Q: The target is a response regulator from Alphaproteobacteria, possibly just one domain: MAGQTAPPLRLQNVRVLLVEDESLIGMLLELAFVEAGATVIGPLSQLEDAVLAAQEDSFDVAVLDVDLNGKDAYPAADVLEDRGIPFVFHTGHGTKRELRASYPTAPVIKKPTPPEEIITQLAKLV

The starting binder is a nanobody: QVQLVESGGGLVQPGRSLRLSCAASGYTGIFNVAAWYRQAPGKQRELVASIYRNDYKMYADSVKGRFTISRDNGKNTVYLQMNSLKPEDTAVYYCNVNLRRYWGQGTQVTVSS

This is the structural model for those sequences.
Amino acid sequence: MAGQTAPPLRLQNVRVLLVEDESLIGMLLELAFVEAGATVIGPLSQLEDAVLAAQEDSFDVAVLDVDLNGKDAYPAADVLEDRGIPFVFHTGHGTKRELRASYPTAPVIKKPTPPEEIITQLAKLV
Amino acid sequence: QVQLVESGGGLVQPGRSLRLSCAASGYTGIFNVAAWYRQAPGKQRELVASIYRNDYKMYADSVKGRFTISRDNGKNTVYLQMNSLKPEDTAVYYCNVNLRRYWGQGTQVTVSS
């Protein structure tokens, strides 16, 4: 039987840490990432949980909301930087200039953005 | 443990080329991300180029079209080909692997007549 291999899903075998405080947005992103072939850790809505997951869990890439219930997600981003795990920011505020100064390799994706574009950015990092 | 050693810097005239190398010893596997940064005297360190595990590359606007980042996974080495050098490219260039985890000591590039 001649094998016809489908192309891999865009995030096939990719483990994604998802940090998002809005539950509907988090659920929609989770579903979109899973449909793209990913395993999702989260969505995590609390900074403390995000920091613990960033420290302890095994994953390949992360999506970080900058504002988690009024707290900045930078402590989690710092852990990812220290571990050498790439990530994107998905944020409704903050300037790209400020984030690029502190996190030069992290793409900044402004809300609202279709999940497809976020998947495209994640695929570039893995 | 992991050590990054840069080489290939030097004094060159404007318009010339240099190729920087960064050899990683003690590292096993493929880098999640490797990058070159530079710091000119009195200025903040800036990202020049980065290359990801899947070979996706990003460049600072000031070097796009002139510099090329690449890697040789068999040698655990990252390169920066710098063409059409300008005096503004004068800086210490630092190799970086996996974001904040591993940094080299830097190699001086001076572009002057």

Where do they meet?

A: Structures and outcomes here are computed, so every binding effect is a prediction, not a measurement. Numbering runs sequentially along each chain, not by an antibody scheme. The nanobody's CDR3 lies against target D78 to I85, with binder N32 of CDR1 alongside. CDR2 reaches the target's C-terminal end, A123 to V126, and framework Y37 and L47 rest on the target loop around P104.

Q: The first round edits the binder: N to K at position 54, M to I at 58 and L to G at 99. What happens to complex formation?

A: It is predicted to be strongly disfavoured, with no reliable pose. Binder N54 hydrogen-bonds to the backbone of target A123, K124 and V126, while L99 sits against target E81, G84, I85 and T105. M58 has no steady contact. Glycine removes the leucine's packing surface, though the edits can't be separated here.

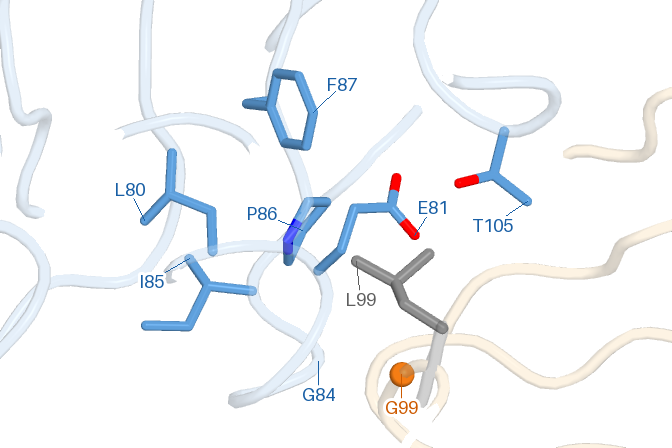
L to G at position 99 near target E81, G84, I85 and T105, with the old side chain gray, the new orange and target residues blue. Here and below, any dashes link polar atoms that lie close in one sampled model; the text counts only contacts that most of the models share.

Q: Would M to R at position 58 with L to G at 99 outcompete the baseline?

A: No, it would plausibly lose by a wide margin, and its placement is uncertain. Binder N54 is intact and M58 has little contact to lose, so suspicion falls on the missing leucine.

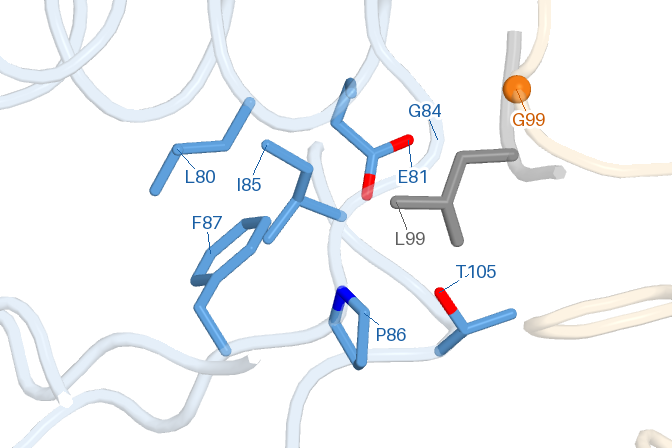
L to G at position 99 beside target L80, E81, G84 and I85.

Q: Is Y to Q at position 52, L to G at 99 and R to K at 100 worth pursuing?

A: No, predicted binding is far worse, without a dependable pose. Binder Y52 hydrogen-bonds to the target's T105 backbone and touches L125; glutamine lacks its ring and reach. Binder R100 forms salt bridges with target D78 and E81, which lysine might bridge less well despite its charge.

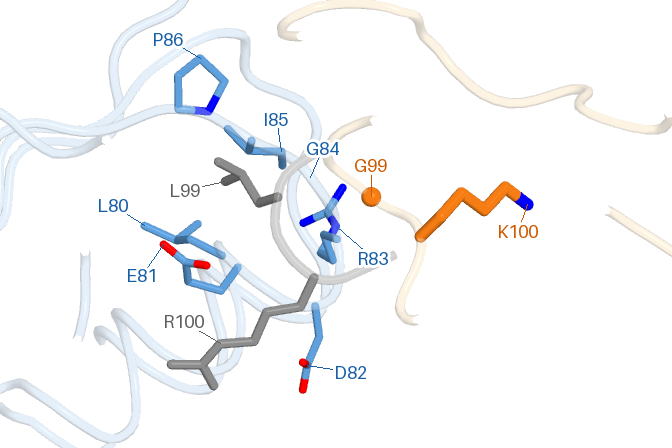
L to G at position 99 and R to K at 100, overlaid on the baseline pose near target L80 to P86.

Q: Tell me if N to T at position 32 with R to W at 101 compromises binding.

A: Yes, severely in the prediction, and no pose is trustworthy. Binder N32 hydrogen-bonds to the backbone of target G84, and R101 lies along target D82, R83 and G84. Branched threonine or rigid tryptophan could fit this turn poorly.

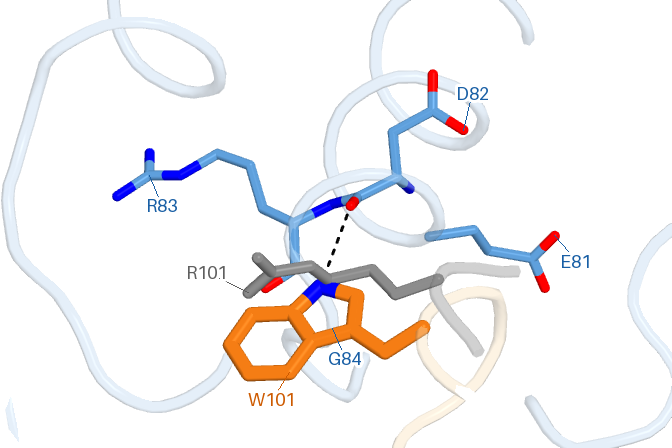
R to W at position 101 beside target E81 to G84.

Q: N to S at position 54, D to G at 55 and K to T at 57: keep or toss?

A: Keep; predicted binding improves, and this becomes the baseline. Binder S54 retains the hydrogen bond to target K124's backbone and the main-chain bond with V126, but gives up others, including that to A123. Positions 55 and 57 make no steady contact before or after. The contacts don't explain the gain; glycine may ease the CDR2 turn.

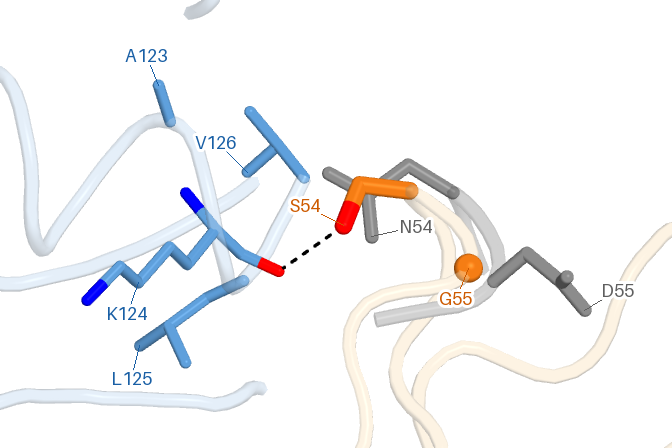
N to S at position 54 and D to G at 55 beside target A123 to V126.

Q: Any binding benefit from Y to I at position 52, Y to P at 56 and L to D at 99?

A: None; the set is a large predicted liability with no clear pose. It removes the binder rings that meet target L125 and K124, and aspartate would put negative charge near target E81.

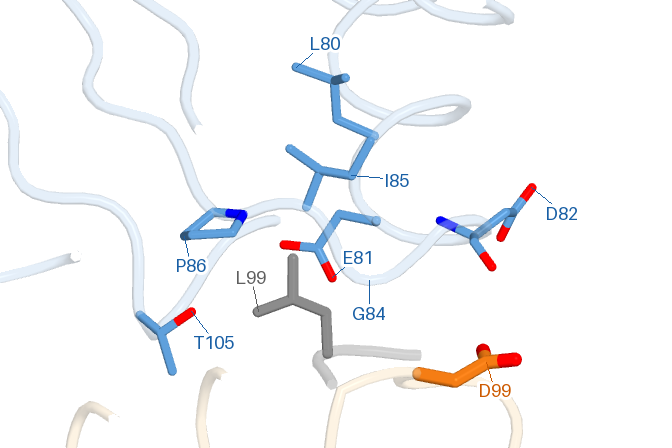
L to D at position 99, overlaid on the baseline pose near target E81, G84 and I85.

Q: How would S to T at position 50, Y to Q at 52 and S to N at 54 affect complex formation?

A: It is predicted to be heavily disfavoured, leaving the pose unresolved. Binder N54 works in the starting design and S50 only grazes target T105, so losing Y52's contacts with target T105 and L125 is the likeliest cause.

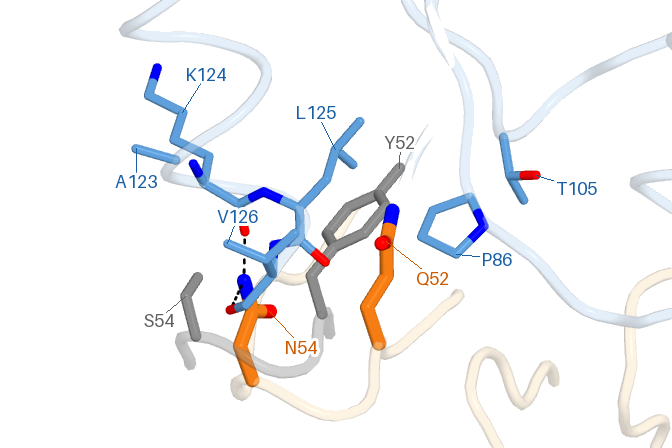
S to N at position 54 and Y to Q at 52 near target T105 and A123 to V126.

Q: Would Y to I at position 52 with L to H at 99 beat the baseline?

A: No, it would plausibly lose badly, with no convincing pose. Isoleucine can't make the tyrosine's side-chain hydrogen bond to target T105, and histidine brings a polar ring to where leucine meets target G84 and I85. Either could be responsible.

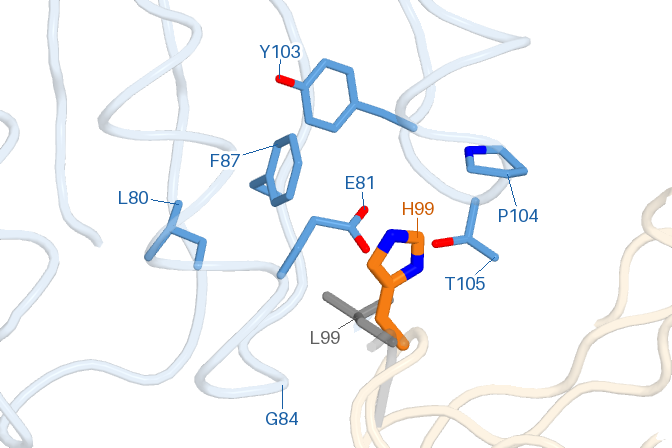
L to H at position 99, overlaid on the baseline pose near target E81, G84 and T105.

Q: Is N to W at position 32, S to D at 54 and L to V at 99 worth following up?

A: No, it is expected to bind far worse and has no credible pose. Tryptophan may crowd target G84 and P86, where binder N32 sits. Aspartate would face backbone carbonyls around target K124, and valine may be too short to replace leucine.

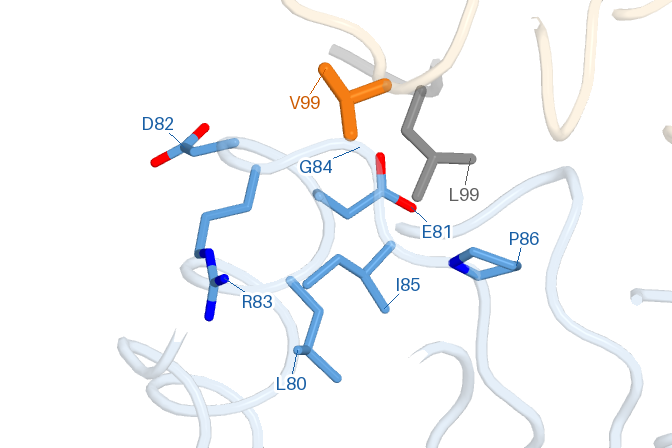
L to V at position 99, overlaid on the baseline pose near target L80 to P86.

Q: Do N to S at position 32, R to G at 53 and R to M at 101 compromise binding?

A: They don't; they are predicted to strengthen it, and all carry forward. Binder S32 keeps the bond to target G84 but leaves P86, and binder N98 slips off G84. Binder G53 trades packing against target V126 for a main-chain bond with L125. Binder M101 leaves target D82 but stays against R83 and G84, perhaps helped by having no positive charge beside R83.

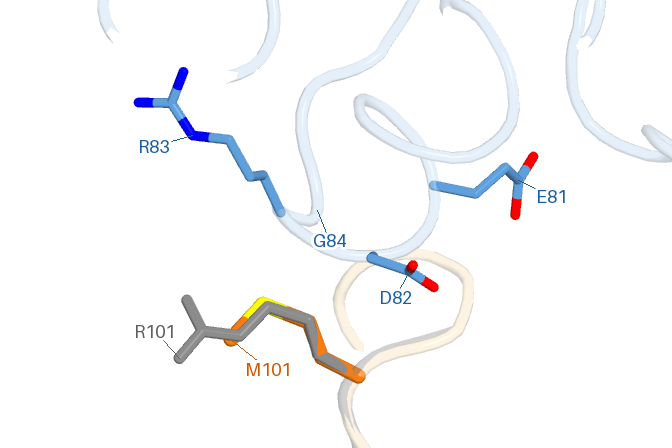
R to M at position 101 beside target E81 to G84.

Q: S to V at position 32, Y to D at 52 and S to A at 54: keep or toss?

A: Toss; predicted binding falls sharply and the pose is uncertain. Each edit removes a binder hydroxyl from a residue that hydrogen-bonds to target backbone, at G84, T105 and K124 respectively.

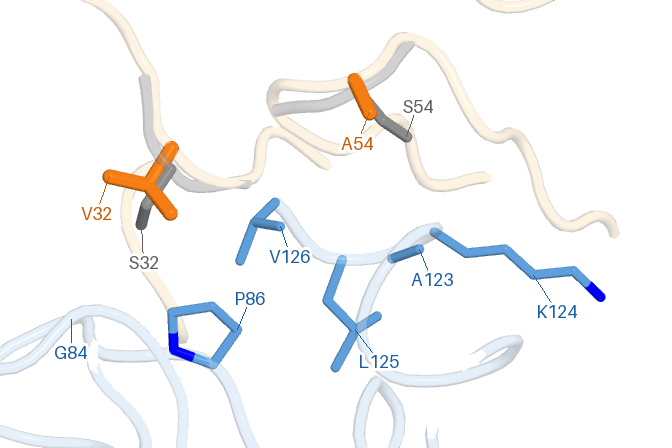
S to V at position 32 and S to A at 54, overlaid on the baseline pose near target G84 and K124.

Q: Any benefit from G to R at position 53, L to G at 99 and M to R at 101?

A: None; it is a major predicted liability, lacking a reliable pose. Both binder arginines appear in earlier designs that dock, which points to the loss of leucine against target E81, G84 and I85.

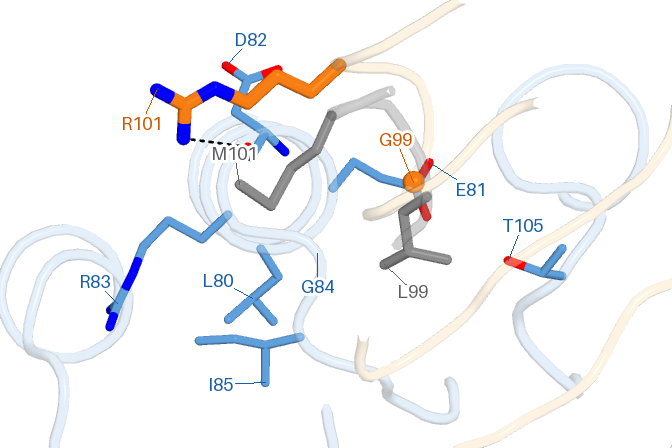
L to G at position 99 and M to R at 101 near target L80 to I85.

Q: Predict complex formation with N to D at position 98 and M to R at 101.

A: It is predicted to be about unaffected, so the baseline stays. Binder position 98 only brushes target E81 and G84 either way. Binder R101 regains contact with target D82, to no net advantage in this pairing.

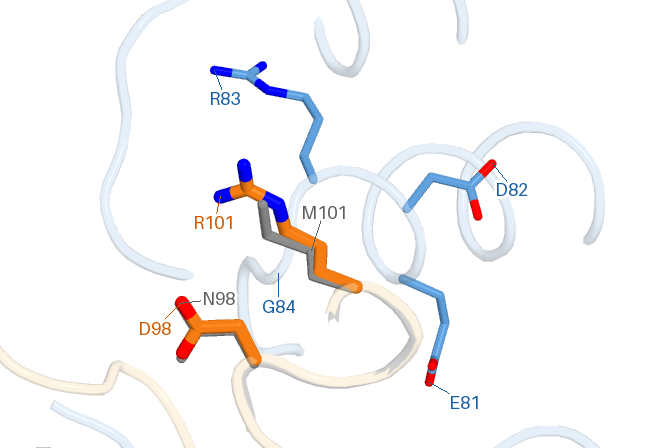
M to R at position 101 and N to D at 98 beside target E81 to G84.

Q: Would S to I at position 32, Y to I at 52 and S to Y at 54 outcompete the baseline?

A: No, it would plausibly fall far behind, with no settled pose. The isoleucines can't offer side-chain hydrogen bonds to target G84 and T105, and tyrosine may be too bulky beside target K124.

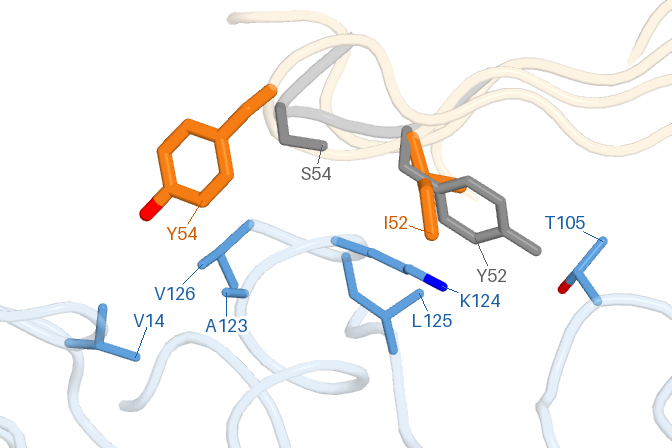
Y to I at position 52 and S to Y at 54, overlaid on the baseline pose near target T105 and A123 to V126.

Q: Is G to R at position 53 with M to R at 101 worth pursuing?

A: No, predicted binding is worse, though it still docks. Binder R53 rests on target V126 instead of bonding to L125, and R101 adds target D82, so more contact isn't necessarily better. This is round 12 with L99 retained, which ties that round's lost pose to the glycine.

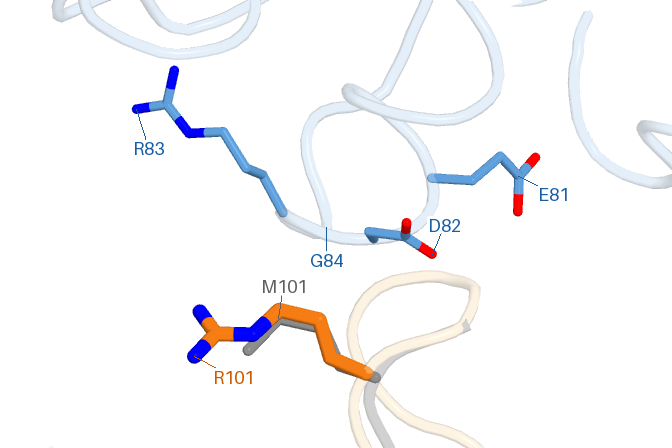
M to R at position 101 beside target D82, R83 and G84.

Q: Tell me if S to N at position 32 with G to R at 53 compromises binding.

A: It doesn't; predicted binding strengthens, making this the baseline. Binder N32 keeps the bond to target G84 and regains P86, N98 returns to G84, and R53 exchanges the L125 bond for packing on V126. The design now differs from round 5's only by M101 and is ahead of it, so methionine earns credit here.

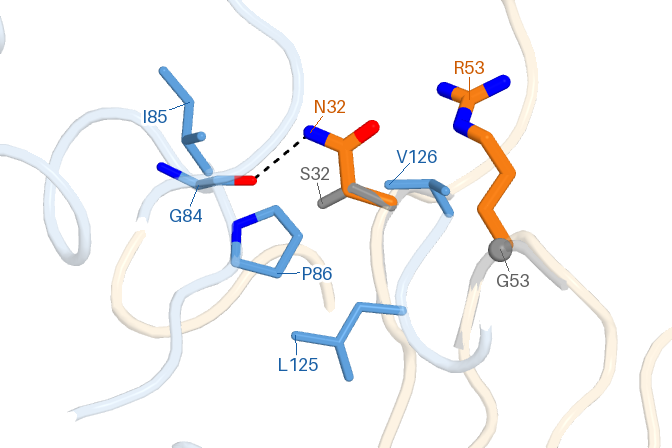
S to N at position 32 and G to R at 53 near target G84 to P86, L125 and V126.

Q: N to L at position 32 and N to I at 98: keep or toss?

A: Toss; predicted binding worsens greatly, with no dependable pose. Both binder asparagines meet target G84. Leucine is close in size but can't make N32's side-chain hydrogen bond, suggesting that polarity matters here.

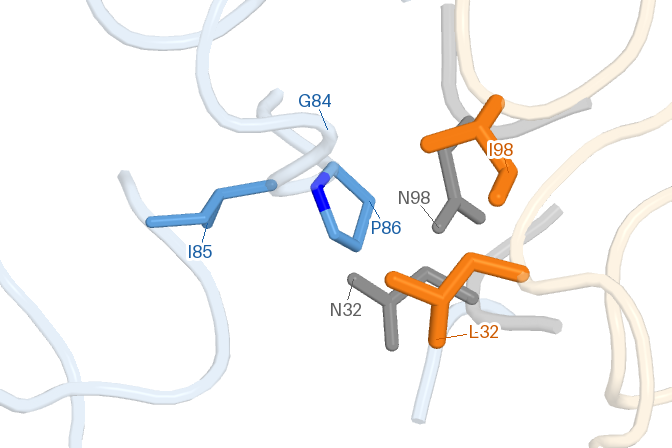
N to L at position 32 and N to I at 98 beside target G84, I85 and P86.

Q: Any benefit from Y to I at position 56, N to R at 98 and L to F at 99?

A: None; predicted binding is far worse, and the nanobody docks differently. Binder position 56 moves from target K124 to P75, and 98 from G84 to D82. Binder F99 now meets target Q55, V79, D82 and R83. Larger CDR3 side chains may not fit the original arrangement.

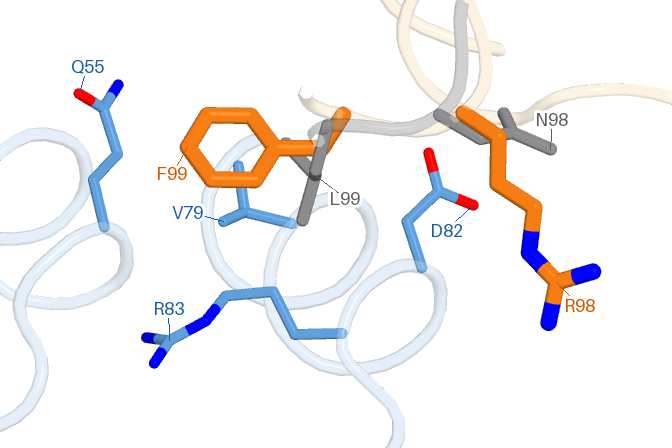
L to F at position 99 and N to R at 98 near target Q55, V79, D82 and R83, with the old binder overlaid on the new pose.

Q: Which design comes out best?

A: Round 16's, predicted to bind far better than the start, with a confident interface. It carries N to S at position 54, D to G at 55, K to T at 57 and R to M at 101.

Its sequence is: QVQLVESGGGLVQPGRSLRLSCAASGYTGIFNVAAWYRQAPGKQRELVASIYRSGYTMYADSVKGRFTISRDNGKNTVYLQMNSLKPEDTAVYYCNVNLRMYWGQGTQVTVSS

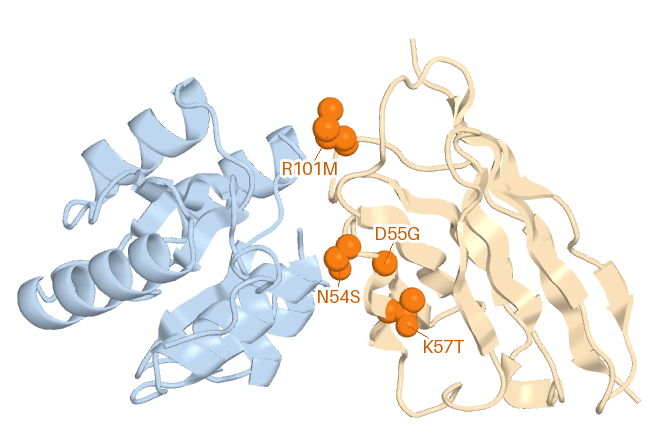
The final complex, target pale blue and binder pale orange, with side chains that differ from the start as orange spheres.

Q: What does this target want from a binder?

A: The predictions favour leucine at binder position 99 against target E81, G84 and I85, arginine at 100 for target D78 and E81, and methionine at 101 along target R83. They favour hydrogen bonds to the target's backbone: asparagine or serine at 32 for G84, tyrosine at 52 for T105, and serine at 54, alongside G55 and T57, for K124. Binder Y37 and L47 cover target P104, R53 meets V126, and Y56 meets K124.

Avoid replacing binder L99 or Y52, or putting branched or bulky hydrophobic residues at 32. Every such variant is predicted to fare far worse, although these edits come in combinations, and the clearest individual evidence is against glycine at 99.